Interviewer: The target is Arabidopsis thaliana chloroplastic biotin--protein ligase 1 (HCS1): AMESDASCSLVLCGKSSVETEVAKGLKNKNSLKLPDNTKVSLILESEAKNLVKDDDNSFNLSLFMNSIITHRFGRFLIWSPRLSSTHDVVSHNFSELPVGSVCVTDIQFKGRGRTKNVWESPKGCLMYSFTLEMEDGRVVPLIQYVVSLAVTEAVKDVCDKKGLPYIDVKIKWPNDLYVNGLKVGGILCTSTYRSKKFNVSVGVGLNVDNGQPTTCLNAVLKGMAPESNLLKREEILGAFFHKFEKFFDLFMDQGFKSLEELYYRTWLHSEQRVIVEDKVEDQVVQNVVTIQGLTSSGYLLAVGDDNQMYELHPDGNSFDFFKGLVRRKI

The starting design is a 94-residue minibinder: STIKIRFKIEPMLMEMEMEITVSDPEELAEIFRWLFELAEQHSADELELEVTVSDPELAKEIAELLLKLLEEAGAKDVKVEITDGEVTVRARLF

Backbone model:
Amino acid sequence: AMESDASCSLVLCGKSSVETEVAKGLKNKNSLKLPDNTKVSLILESEAKNLVKDDDNSFNLSLFMNSIITHRFGRFLIWSPRLSSTHDVVSHNFSELPVGSVCVTDIQFKGRGRTKNVWESPKGCLMYSFTLEMEDGRVVPLIQYVVSLAVTEAVKDVCDKKGLPYIDVKIKWPNDLYVNGLKVGGILCTSTYRSKKFNVSVGVGLNVDNGQPTTCLNAVLKGMAPESNLLKREEILGAFFHKFEKFFDLFMDQGFKSLEELYYRTWLHSEQRVIVEDKVEDQVVQNVVTIQGLTSSGYLLAVGDDNQMYELHPDGNSFDFFKGLVRRKI
Amino acid sequence: STIKIRFKIEPMLMEMEMEITVSDPEELAEIFRWLFELAEQHSADELELEVTVSDPELAKEIAELLLKLLEEAGAKDVKVEITDGEVTVRARLF
């Protein structure tokens, strides 16, 4: 029985009566699907007391929803204690969900198909995915940078409001978040163009309160202020949407330029010197360049020792920031 | 006579997939040029294009059009497959 069923319960929660009516409609039609023909059971928050636990490690739906002050993002939530991928939930069901819907899980794993050997992220990680729409395909990939900025500013904002020490979360190009040289998070964006709009699905993982195997925000905080209040996933997610909605509006109105100064303050690569490889007639030549920022297309802008400007790209196999960049003259 | 286009840009900082439905085959050249311009804007090394049509003869014409337009765009390592009304193209761009 347990091994023959790929099944999943999704709890639906709306901020207001509008979103609650959407949740009821989705449940009545059983409208949401997952890859691999996973059986989906839709449960309203009001019906879900056995799945929604009031303990330290379960995501607190009410705490999150009470924190939401946004007009678009985070107002419709999908939660499950365990999911293979929050990103699949929102991307596969984009047209059925309100734009800005978020899916959160306590534990996310991969390789869920026919095998019983699955990876599980420890509880305490903030694992979420949400949706947005854009019309200009030329700037869609820049959304990744808006998201990463919103994450770093959300952590800062929560720490400030709780009187906690500053946790220096840095952005590692293109999609990683670091503290003290260790990865604490990552961002994945995908998009599908339909009906003259880009449907963008954003996935975020952030190590807030997981004990292993890497560091997390609360471990850093304990090292700085052992008796302080700790960060909660719900607080960070609420702050994230508040920051993101503001930054997204600025981005859509004025372009990424409007956010660049703030972005570069949290960036790992200011004045970083890196080795890039060029091909000159069948030989690979290594050159040193200094990172200046981002190009308009979202790649790295660098200057060489020859004072020429270059756009740096991944080499296409795997990205190793220190070894895999390919120089392109501007 | 519905034509469905799936277009995927790779490698990319962000995976982008496009799904376009076309009723008028005369619009295809403009749409393909727009897709290739989008790939260039994002500095994509590779693209993947899948076109689904119900008419096998139209599929051949679409494959020929794609090859022509990809040559005009300077694409390399172009691979085209046609099976039962589906045209799949993979190519590398500059």

Where do they meet?

Designer: Binder residues E15, E17 and E19 pair backbone to backbone with a target strand at S191 and Y193. The binder's M14 and M16 lie against the target's helical V140 and P141, while its first helix reaches the target loop at G137 and R138. All structures and binding effects here, however plausible, are computed rather than measured.

Interviewer: Suppose L13N and M16Q were present. Would this become a poorer binder?

Designer: Yes, a poorer one by prediction. Binder loop residue L13 rests on target W173, P174, G298 and Y299, and M16, in the binder's second strand, on target V140, P141 and F198. With both polar, no reliable pose emerges. Lost hydrophobic contact is a likely cause, though neither mutation is isolated. The start remains the parent, our best design so far.

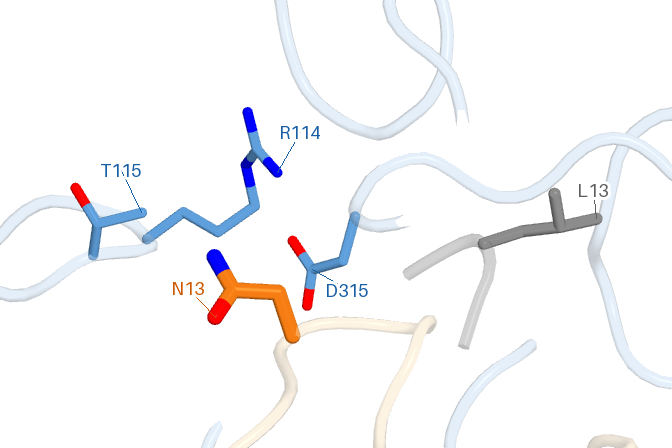
L13N near target R114, T115 and D315, with the old binder laid onto the new pose (old side chain gray, new orange, target blue). In every panel, a dashed line is a polar contact in that particular model; a bond that most other predictions lack is treated as absent in the text.

Interviewer: How would M16I and Q41M change engagement with the target?

Designer: They greatly strengthen predicted engagement, and this variant becomes the parent. I16 keeps methionine's partners and adds target S191, while M41, in the first helix, meets target R138 as glutamine does. The binder loop also adjusts: P11 gains target P141, M12 gains target G298 and Y299, and L13 loses target W173 and Y299. Isoleucine's preference for strands may help, but the credit belongs to the pair.

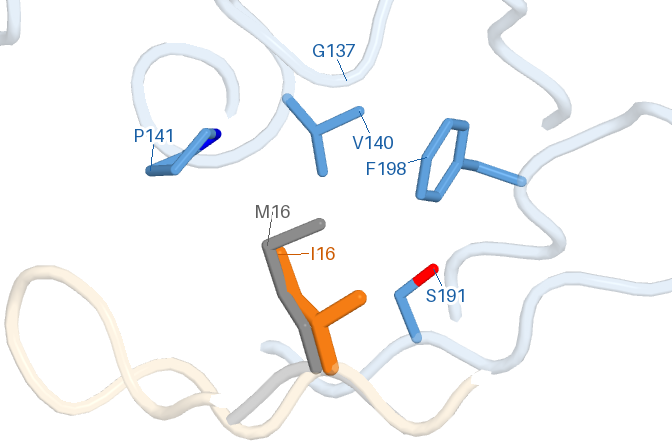
M16I among target G137, V140, P141, S191 and F198.

Interviewer: Assuming a variant with L38W and M41Q were built, would it beat the parent?

Designer: Probably not; it is predicted to fall far short. In the parent's helix, L38 touches target G137 and R138, and M41 also meets that arginine. The variant has no dependable placement. Tryptophan may be too bulky against this target loop, though losing methionine could contribute.

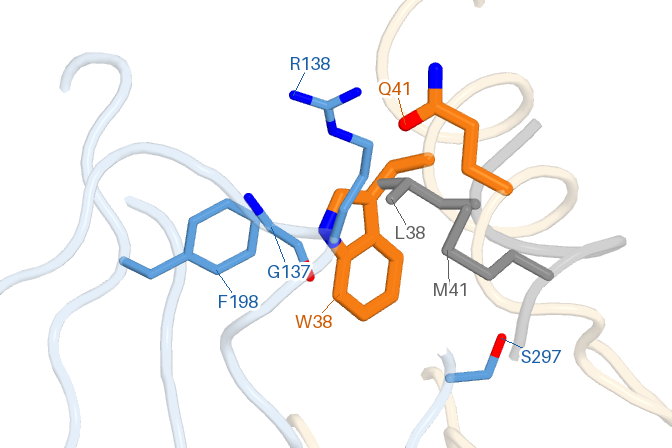
L38W and M41Q with target G137, R138, F198 and S297.

Interviewer: Explain how M14Q changes binding.

Designer: It severely erodes predicted binding. From the binder loop, M14 nestles among target V140, I143, Q144, C189, T190 and V200. With glutamine, the docking becomes uncertain. The size is similar, but an amide is probably costly to bury in this largely nonpolar pocket.

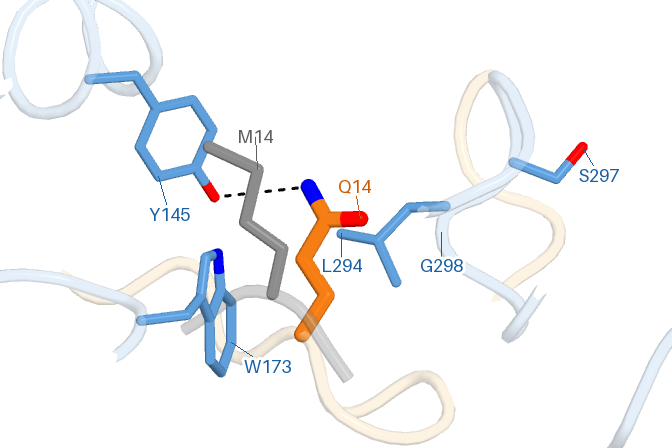
M14Q near target Y145, W173, L294, S297 and G298, with the old binder laid onto the new pose.

Interviewer: What happens to binding if we go with L13P and M41Q?

Designer: Predicted binding gets much weaker. In this parent, L13 contacts target R114 and M41 contacts target R138; the variant's contacts cannot be assigned reliably. Proline restricts the backbone and could distort the loop, but its effect cannot be separated from that of M41Q.

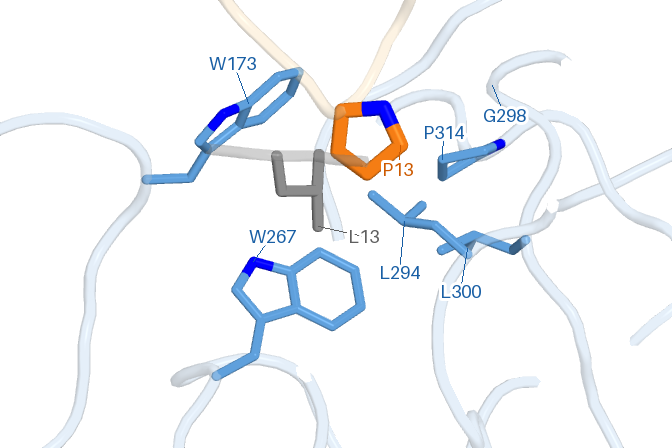
L13P near target W173, W267, L294, G298, L300 and P314, with the old binder laid onto the new pose.

Interviewer: Suppose S43G were present. Would the binder be poorer?

Designer: No, it is predicted to be better, and the mutation carries forward. S43, in the loop after the binder's first helix, has no consistent partner in the parent. G43 hydrogen-bonds through its backbone to target R328. Glycine's flexibility may let the loop turn toward that arginine.

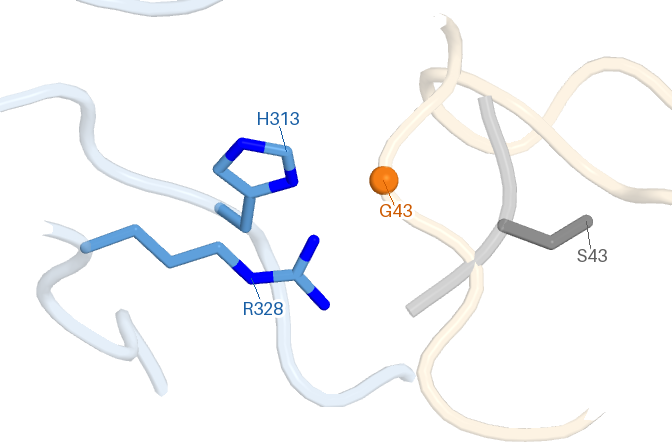
S43G with target H313 and R328.

Interviewer: How would E17H change engagement?

Designer: It leaves modelled engagement about unchanged, so the parent stays. Either residue bonds to the backbone of target S191 and Y193 through its own backbone, which may explain the tolerance. Elsewhere, binder E40 gains a backbone hydrogen bond to target R328, while binder D45 loses its salt bridge there and binder M12 its backbone bond to target Q144.

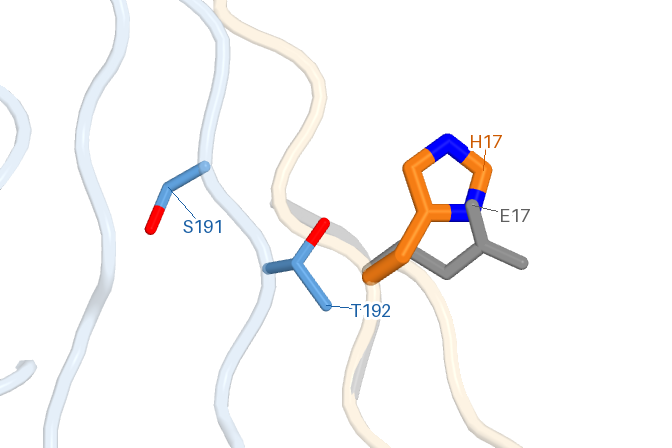
E17H beside target S191 and T192.

Interviewer: Assuming the W34F variant were built, would it outdo the parent?

Designer: Probably not; its expected binding is far weaker. W34, on the binder's first helix, lies against target Y193 and F198. With phenylalanine, no convincing complex appears. The smaller ring may be unable to span the gap to those aromatics.

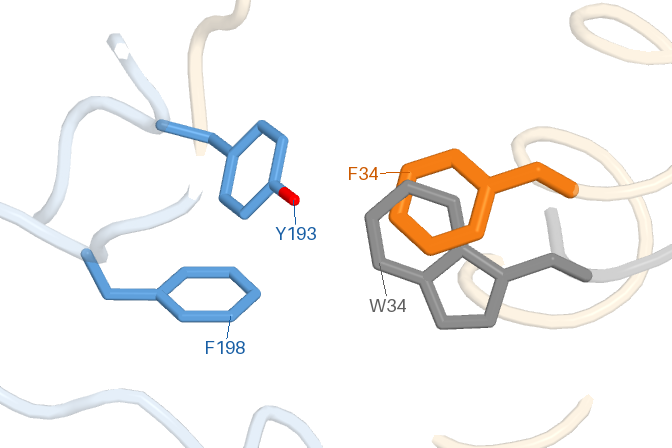
W34F with target Y193 and F198.

Interviewer: Briefly, how does I16F change binding?

Designer: It sharply erodes computed binding. The parent's I16 fits against target V140, S191 and F198, whereas phenylalanine leaves the binder's position unresolved. Methionine and isoleucine are both accommodated, so a broad, rigid ring probably has the wrong shape for this space.

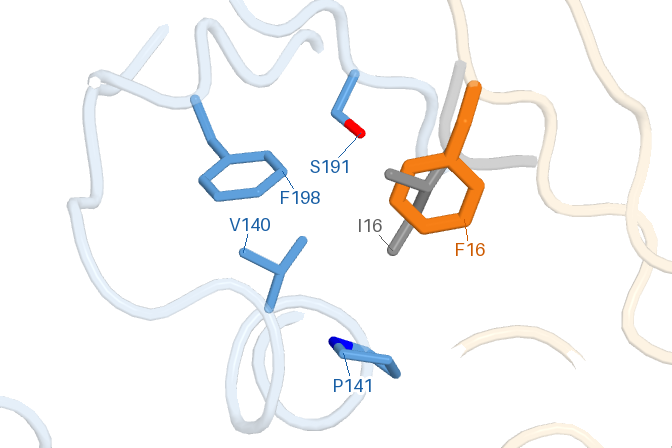
I16F among target V140, P141, S191 and F198.

Interviewer: What happens if we go with M14I?

Designer: Binding is predicted to get far weaker. M14 fills the pocket between the target's helix and strands, and the isoleucine variant finds no trustworthy fit. Taken with M14Q, this suggests the pocket needs a long, unbranched side chain that is also nonpolar.

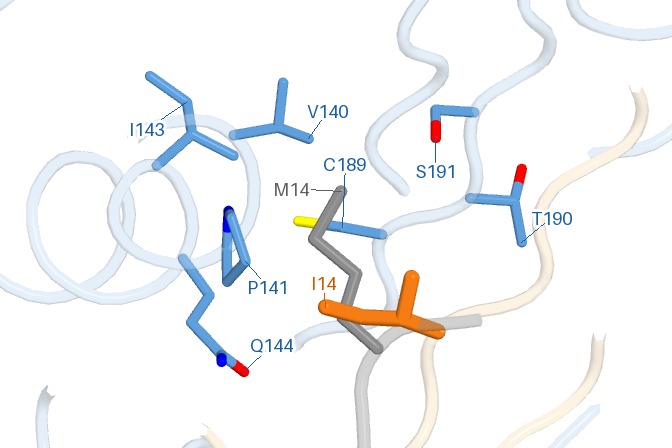
M14I among target V140, P141, I143, Q144, C189, T190 and S191.

Interviewer: Suppose H42Q were present. Would that make a poorer binder?

Designer: Yes, a far poorer one in the prediction. H42, ending the binder's first helix, hydrogen-bonds to the backbone of target G137, leans on target R138 and P141, and bonds through its own backbone to target Y299. Glutamine yields no clear binding arrangement. It can form hydrogen bonds, but perhaps cannot match the ring's geometry and packing.

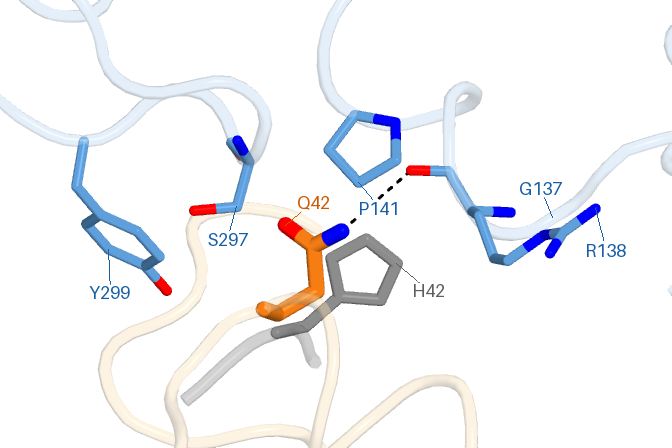
H42Q with target G137, R138, P141, S297 and Y299.

Interviewer: How would M18F change engagement?

Designer: It strengthens predicted engagement, giving a new parent. This binder strand position touches target Y193 and F198 before and after, and neighbouring E19 gains contact with target T192. A ring plausibly fits those aromatics more snugly than flexible methionine.

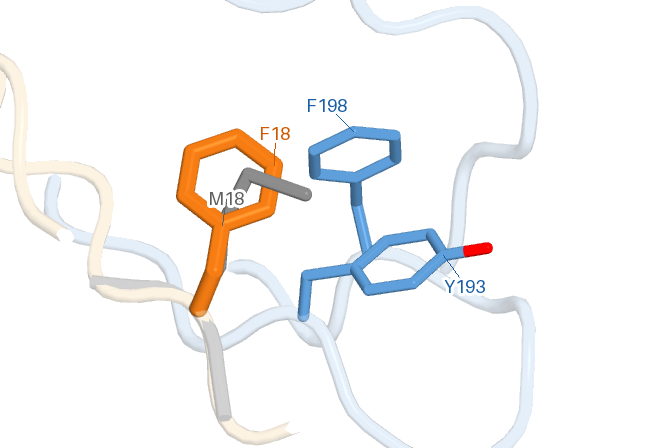
M18F against target Y193 and F198.

Interviewer: If a variant with E19S and G43E were built, would it beat that parent?

Designer: Probably not; it is expected to trail far behind. Binder E19 touches target T192, pairs with the backbone of target Y193 and forms a salt bridge with target R194, while binder G43 bonds to target R328. The variant cannot be placed with confidence. Serine lacks the charge for that bridge, and glutamate may strain the loop; either could be responsible.

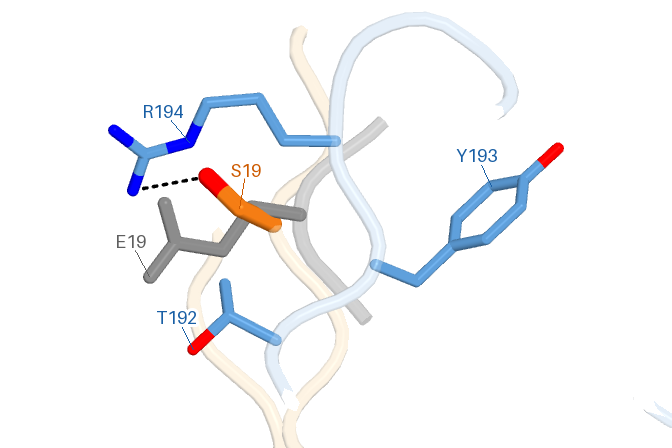
E19S with target T192, Y193 and R194.

Interviewer: How does E15G change binding?

Designer: It greatly erodes predicted binding. The backbone bond to target S191 survives, but the binder shifts. Its P11 and M12 leave target P141, and M12 trades its backbone bond to target Q144 for one to target R114, also meeting target P314 and G316. Glycine may loosen the loop where it enters the strand.

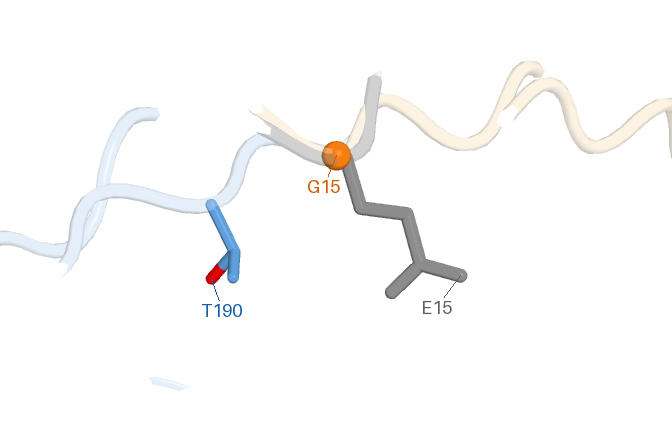
E15G beside target T190.

Interviewer: Which design ranks best overall?

Designer: The variant carrying M16I, M18F, Q41M and S43G, predicted to bind far better than the start, with a confidently modelled interface: STIKIRFKIEPMLMEIEFEITVSDPEELAEIFRWLFELAEMHGADELELEVTVSDPELAKEIAELLLKLLEEAGAKDVKVEITDGEVTVRARLF

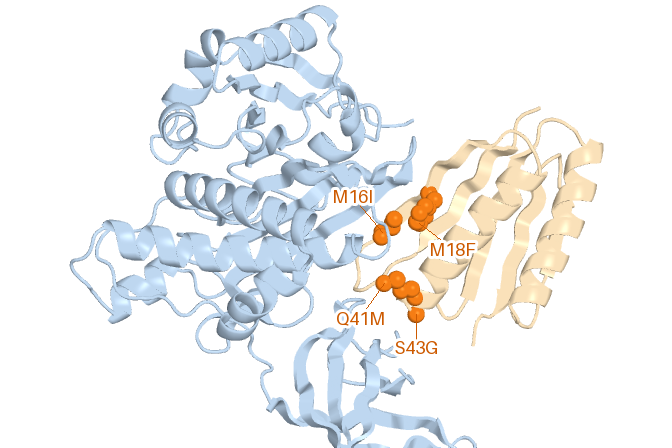
The whole final complex, with the target pale blue, the binder pale orange and side chains that differ from the start as orange spheres.

Interviewer: What does this target want from a binder?

Designer: The predictions favor backbone pairing with target S191 and Y193, supported by well-fitted hydrophobic side chains. On the binder, that means methionine at 14 for the pocket, an aliphatic residue such as isoleucine at 16, and phenylalanine at 18 with tryptophan at 34 against target Y193 and F198. They also favor binder H42 beside target G137, and binder G43 near target R328. The binder's E19, L38 and M41 look worth keeping, though that evidence comes from paired mutations, and position 17 accepts glutamate or histidine.

They argue against glutamine or isoleucine at binder position 14, glycine at 15, phenylalanine at 16 or 34, and glutamine at 42. Each side chain seems to need the shape of its own site as well as suitable chemistry.